The target is germin-like protein from Solanum.

Target sequence: MLTTYRAQHSGISLVQIDYAPYGLNPPHTHPRGTEVLTVLEGTLYVGFVLSNPGPNMKNKLFTKILHPGDVFVFPIGLIHFQFNVGKTKAVAFLWT

Starting nanobody sequence: EVQLVESGGGLVQAGGSLRLSCVASGIIDPDSMMAWYRQPPGNERDWVATILKEIKSYADSVKGRFTVSRDNAKNTLYLQMNSLEPEDTATYYCWDMSEDIWGQGTLVTVSS

Structure prediction before any mutation:
């Protein structure tokens, strides 16, 4: 389960996201601008998918486990996710 | 080229159960996240459940009633649906994140 709190100032959008244990922000189908995520509390498993159209091609999945203070960038237009794989709440901020 | 094919949908009375299957025609990365989504008639596609290795996550509306599981040896993703309600009526889709592919869907209709 996700709980979001949104604030906007000077054209920058800031969203606080609280991830319940095993909470998932499912992969999004909407185009988004570049997003920057920083973890304040807990751990998040995050990632995005890069399309690879060449011969013999599978897409490439980039993932990382983030701890408090870590920052991750989600490139514009890519499928991405954030997943709390732990038993405790996680908290992150997302800037757009 | 990998394809996903869902099956197991049908008409069921409220309170009943169904088990959906999603078979992949080729190799799916075992570290890929796979998920079930559903699209109720006239509405947008909603997330239902996700599995990453042994870790499972569910939408609040299905928690405790639905169970996702994955058998990598059979290249198959399952959704066990118990205590079905009319609000569960939808076309159910299987999705693989690493290849960004969807199945064509299987219709579940839950009658009162």
């Amino acid at each position: 389960m996700l709980t979001t709190y949104r604030a906007q100032h000077s054209g920058i959008s800031l969203v606080q996201i609280d991830y319940a244990p095993y909470g998932l922000n499912p992969p999004h189908t909407h185009p988004r601008g570049t997003e920057v995520l920083t973890v304040l509390e807990g751990t998040l498993y995050v990632g995005f998918v890069l399309s690879n159209p060449g011969p013999n091609m599978k897409n490439k999945l980039f993932t990382k486990i983030l701890h408090p203070g870590d920052v991750f960038v989600f490139p514009i237009g890519l499928i991405h996710f954030q997943f709390n794989v732990g038993k405790t709440k996680a908290v992150a901020f997302l800037w757009t | 080229e990998v394809q996903l094919v869902e099956s197991g949908g049908g008409l069921v009375q409220a309170g009943g159960s169904l088990r959906l299957s999603c078979v992949a025609s080729g190799i799916i990365d075992p570290d890929s996240m796979m998920a079930w989504y559903r699209q109720p008639p006239g509405n947008e596609r909603d997330w239902v459940a996700t599995i990453l290795k042994e870790i499972k996550s569910y939408a609040d509306s299905v928690k405790g009633r639905f169970t996702v599981s994955r058998d990598n040896a059979k290249n198959t993703l399952y959704l066990q649906m118990n205590s079905l309600e009319p609000e569960d009526t939808a076309t159910y889709y299987c999705w693989d994140m690493s290849e960004d592919i969807w199945g064509q869907g299987t219709l579940v209709t839950v009658s009162s």

All structures and binding outcomes described here are computed predictions, and none has been measured.

The CDR2 pair I55F and S57D has a roughly neutral influence on predicted binding. F55 keeps the isoleucine's contacts with target F83 and V85 and adds Y22. D57 touches target L24 but loses the serine's hydrogen bond to the Y22 backbone and its contact with F83. Gain and loss may cancel, and the starting design remains the parent.

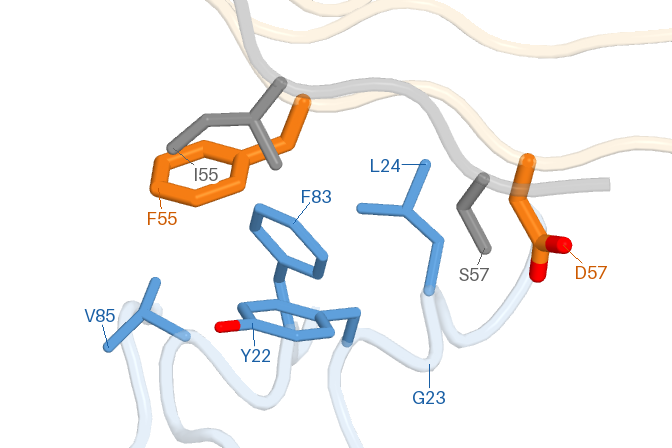
I55F and S57D near target Y22, L24, F83 and V85, with old side chains in gray, new ones in orange and target residues in blue. Only one of the repeated predictions is pictured each time, with dashes for its possible hydrogen bonds; a bond that most other predictions lack is treated as absent in the text.

The mutant carrying L52M in CDR2 and E99L in CDR3 is predicted to bind more loosely than the parent and is dropped. In the parent, L52 lies against target Y45 and F83, and E99 against K58. The mutant cannot be placed reliably on the target, so the contacts do not show which mutation is responsible.

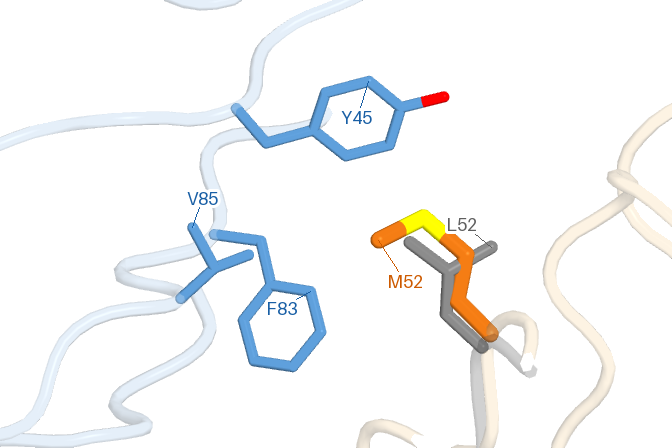
L52M beside target Y45, F83 and V85.

M97L in CDR3 is expected to make little difference to binding and is not kept. Leucine retains the methionine's contacts with target V49, L61 and F81 and adds P27. This hydrophobic patch appears to accept either of these similarly sized nonpolar side chains.

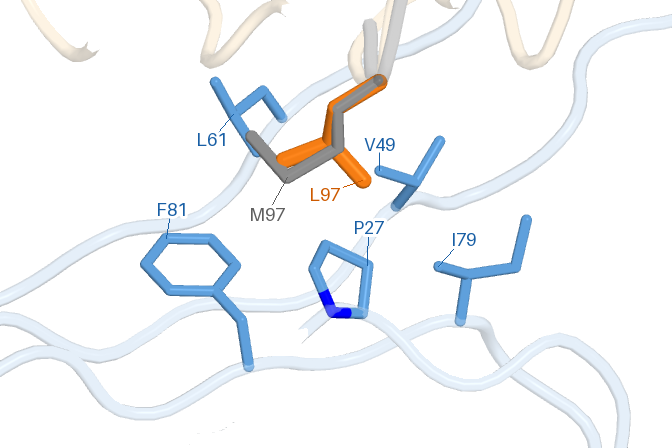
M97L among target P27, V49, L61, I79 and F81.

Predicted binding after I55Y is stronger, and this mutant becomes the parent. Tyrosine still covers target F83 and V85 and also reaches Y45, while binder M97 gains a contact with target P27. A ring plausibly suits these aromatic strand residues, and the hydroxyl gives it an edge that tolerates water.

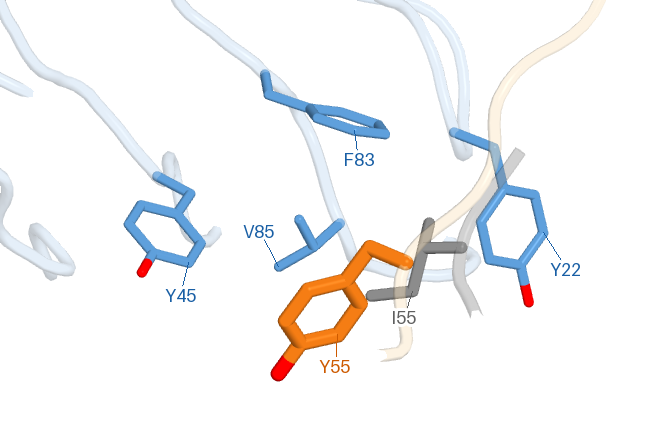
I55Y with target Y22, Y45, F83 and V85.

Per the model, combining K56I, S57M and E99Q probably lowers affinity sharply, and the parent stands. K56 only grazes target F83, but S57 and E99 form hydrogen bonds to the target backbone at Y22 and N59, respectively. No dependable complex emerges for the mutant. Methionine lacks the serine hydroxyl, which is one possible cause, although the three effects cannot be separated.

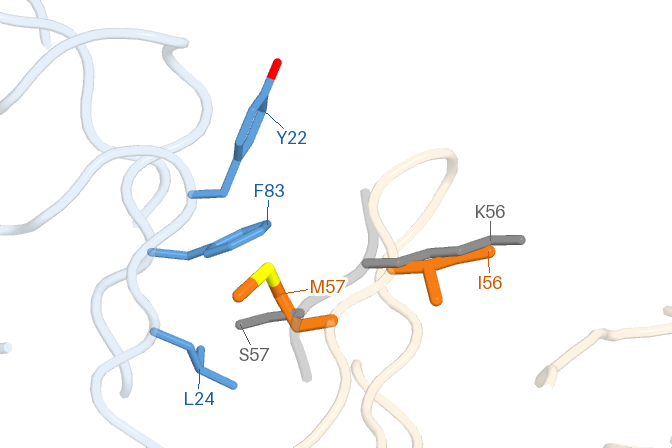
K56I and S57M near target Y22, L24 and F83.

Together, Y55T, S57G and S98T strongly disfavor predicted binding and are discarded. They remove the ring that meets target Y45, F83 and V85 and the hydroxyl that bonds to Y22. S98 bonds to target N59 through its own backbone, which threonine could in principle preserve, but the mutant's binding geometry is unresolved.

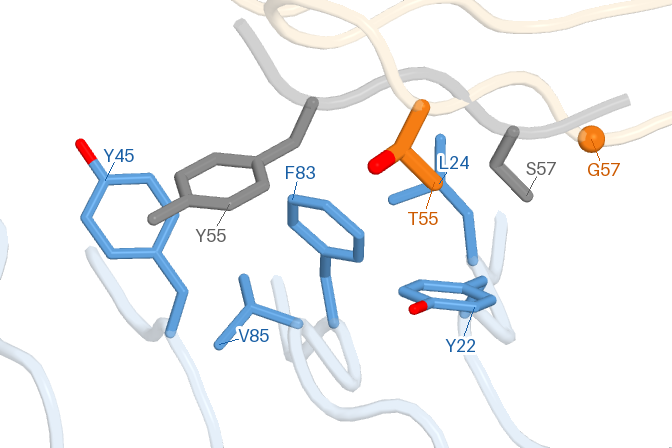
Y55T and S57G beside target Y22, L24, Y45, F83 and V85.

The single mutant Y55T is predicted to be far looser than the parent and is also discarded. It finds no convincing position on the target. Threonine is probably too short and polar to cover target Y45, F83 and V85, and this mutation alone could account for the preceding result.

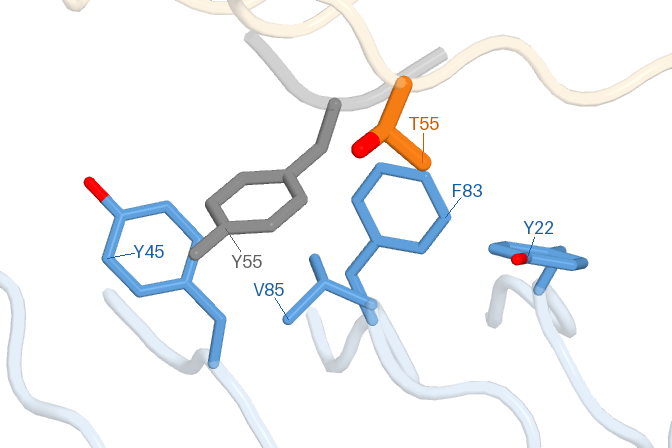
Y55T facing target Y22, Y45, F83 and V85.

The combination of T50I, Y55G and E99G is expected to impair binding severely and is not adopted. In the parent, T50 touches target L24, Y55 covers the patch around Y45, and E99 bonds to the N59 backbone. The mutant's contacts cannot be assigned. Losing the tyrosine is a likely cause, given Y55T, and the effects of the other two mutations remain unknown.

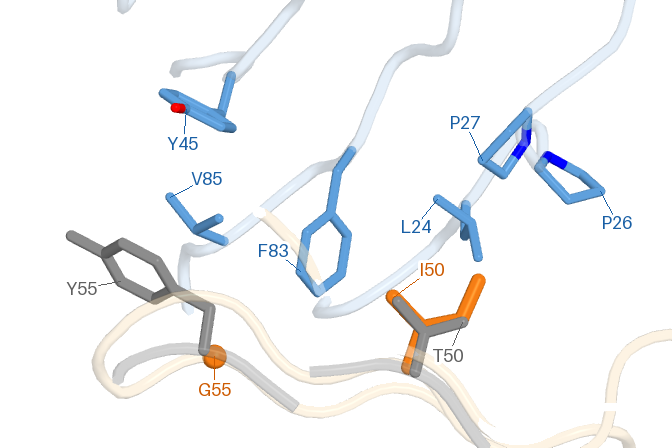
T50I and Y55G with target L24, P26, P27, Y45, F83 and V85.

Computed binding after M97A is much weaker, so methionine stays. In this parent it lies among target P27, V49, I79 and F81. The mutant gives no reliable bound structure, presumably because a lone methyl group leaves most of this hydrophobic patch uncovered.

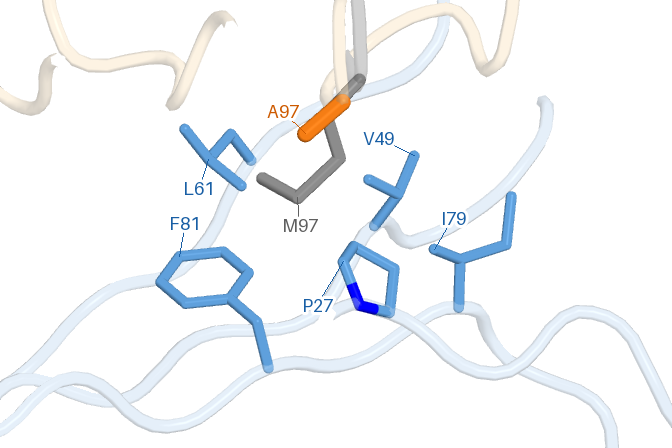
M97A among target P27, V49, L61, I79 and F81.

Per the model, S32T, T50Y and M97L together probably boost affinity, and all three pass into the new parent. In CDR2, where T50 meets only target L24, the larger Y50 extends to the loop residues P26 and P27. L97 keeps the methionine's partners, CDR1 residue 32 only brushes target L61 before and after, and framework W47 loses contact with target L24. Aromatic rings sit well against prolines and M97L is neutral in the starting design, so T50Y is a plausible contributor, but no mutant isolates it.

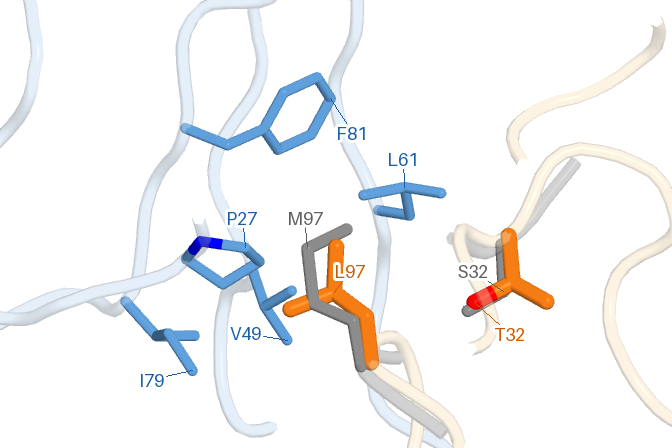
S32T and M97L with target P27, V49, L61, I79 and F81.

L97V disfavors predicted binding, and leucine is retained. Of the target residues P27, V49, I79 and F81, the shorter valine reaches only P27. In CDR2, L52 also loses target F83 and K53 loses target Y45. Nonpolar character therefore seems insufficient at position 97 without enough length.

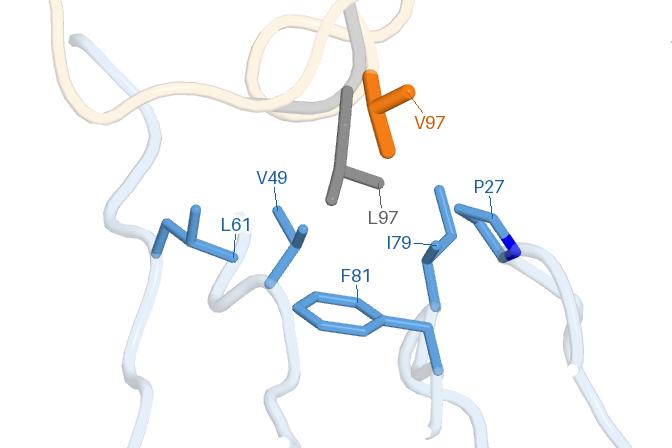
L97V beside target P27, V49, L61, I79 and F81.

The L97Q mutant is modelled as far looser than the parent and is set aside. The leucine's contacts with target P27, V49, I79 and F81 give way to an ill-defined interface. Glutamine has about the reach of methionine, so the likely cost is burying a polar amide among side chains that offer it no hydrogen bonds.

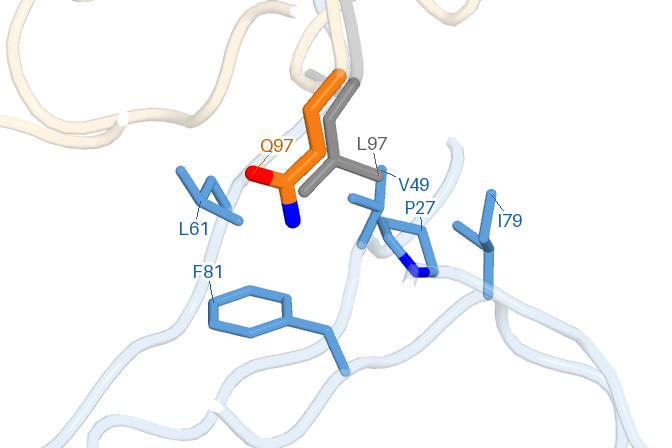
L97Q overlaid on the parent's pose, with target P27, V49, L61, I79 and F81.

L97N with E99Q is expected to impair binding greatly, leaving the parent unchanged. Asparagine brings a short polar side chain to the same hydrophobic patch, while E99Q alters a residue that rests on target N59 and bonds to its backbone. No trustworthy arrangement is found. The other mutants at position 97 suggest that L97N could suffice, though a contribution from E99Q is not excluded.

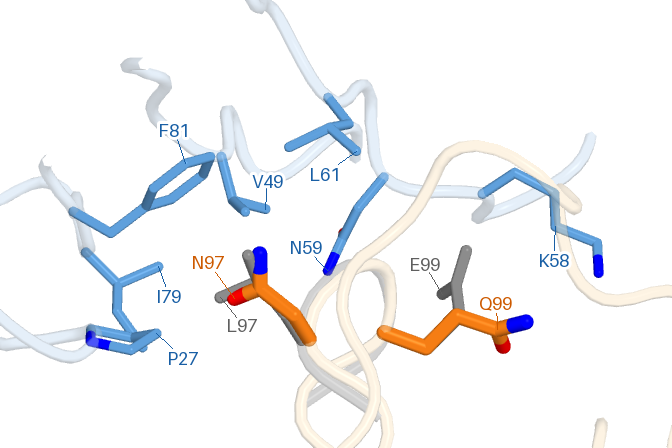
L97N and E99Q overlaid on the parent's pose, near target V49, K58, N59, I79 and F81.

Predicted binding after Y55W is weaker, and tyrosine stays. Both residues contact target Y45, F83 and V85, so the contacts do not explain the difference. The bulkier indole may fit less well, or the tyrosine hydroxyl may matter.

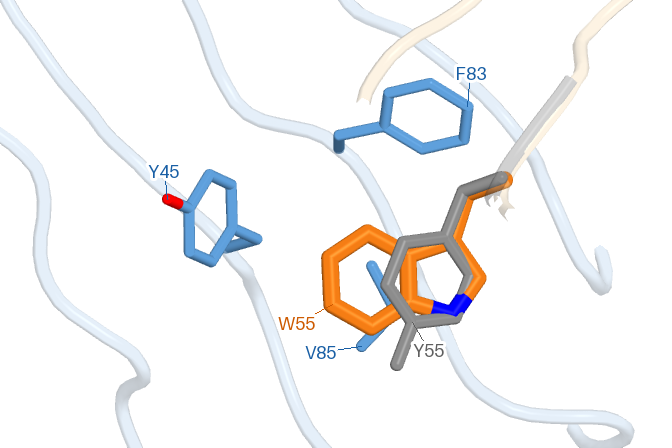
Y55W against target Y45, F83 and V85.

Per the model, the CDR3 pair W95F and S98T probably raises affinity, and this mutant becomes the parent. T98 preserves the backbone hydrogen bond to target N59 and, with its extra methyl group, now lies against N59, K60 and L61. F95 has no persistent target contact, whereas W95 meets P27 and I79. Binder M33, L52 and K53 also lose contact with target P27, F83 and Y45, respectively. The threonine's packing may outweigh these losses, but neither mutation is tested alone.

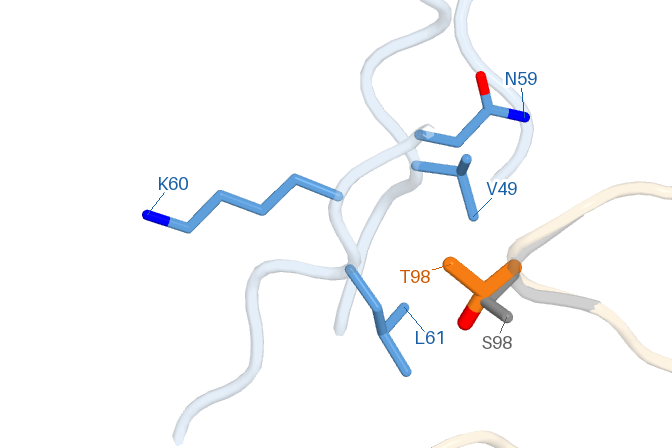
S98T beside target V49, N59, K60 and L61.

I27P in CDR1 disfavors predicted binding and is not kept. Both residues make only glancing contact with target K58, which leaves the result unexplained. Proline may restrict the loop's backbone and act indirectly.

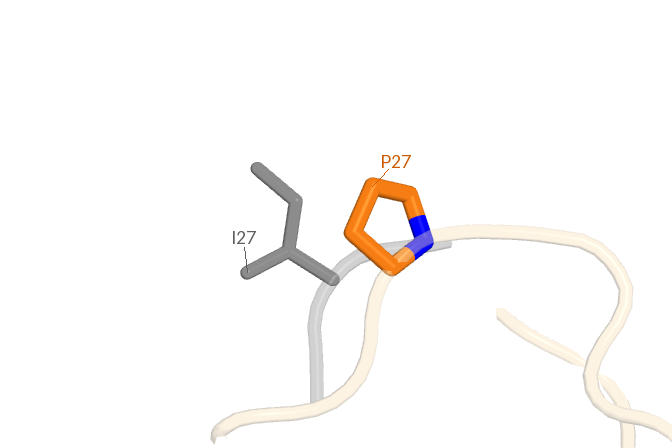
I27P, with no target residue close enough to be drawn.

The best design overall carries S32T, T50Y, I55Y, W95F, M97L and S98T. It is predicted to bind far better than the starting nanobody, with moderate confidence in the modelled interface.

Final sequence: EVQLVESGGGLVQAGGSLRLSCVASGIIDPDTMMAWYRQPPGNERDWVAYILKEYKSYADSVKGRFTVSRDNAKNTLYLQMNSLEPEDTATYYCFDLTEDIWGQGTLVTVSS

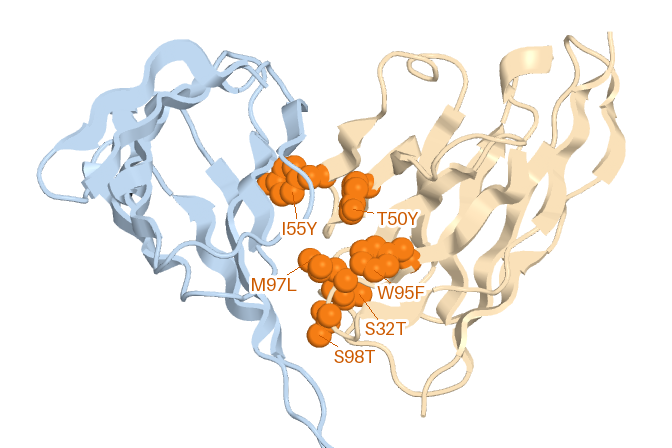
The final complex, with the target in pale blue, the binder in pale orange and side chains that differ from the start as orange spheres.

The predictions favor a binder that covers two largely hydrophobic target patches with side chains of matching size. Binder position 55 does best with tyrosine against target Y45, F83 and V85. Position 97 needs a long nonpolar residue, leucine or methionine, against target P27, V49 and F81. Tyrosine at 50, over target L24, P26 and P27, and threonine at 98, along target N59 to L61, also appear favorable, though each helps only as part of a combination. Binder M33, W47 and L52 supply further nonpolar contact, while S57 and E99 form hydrogen bonds to the target backbone at Y22 and N59 and seem worth preserving. The predictions argue against threonine, tryptophan and probably glycine at 55, short or polar side chains at 97, and proline at 27.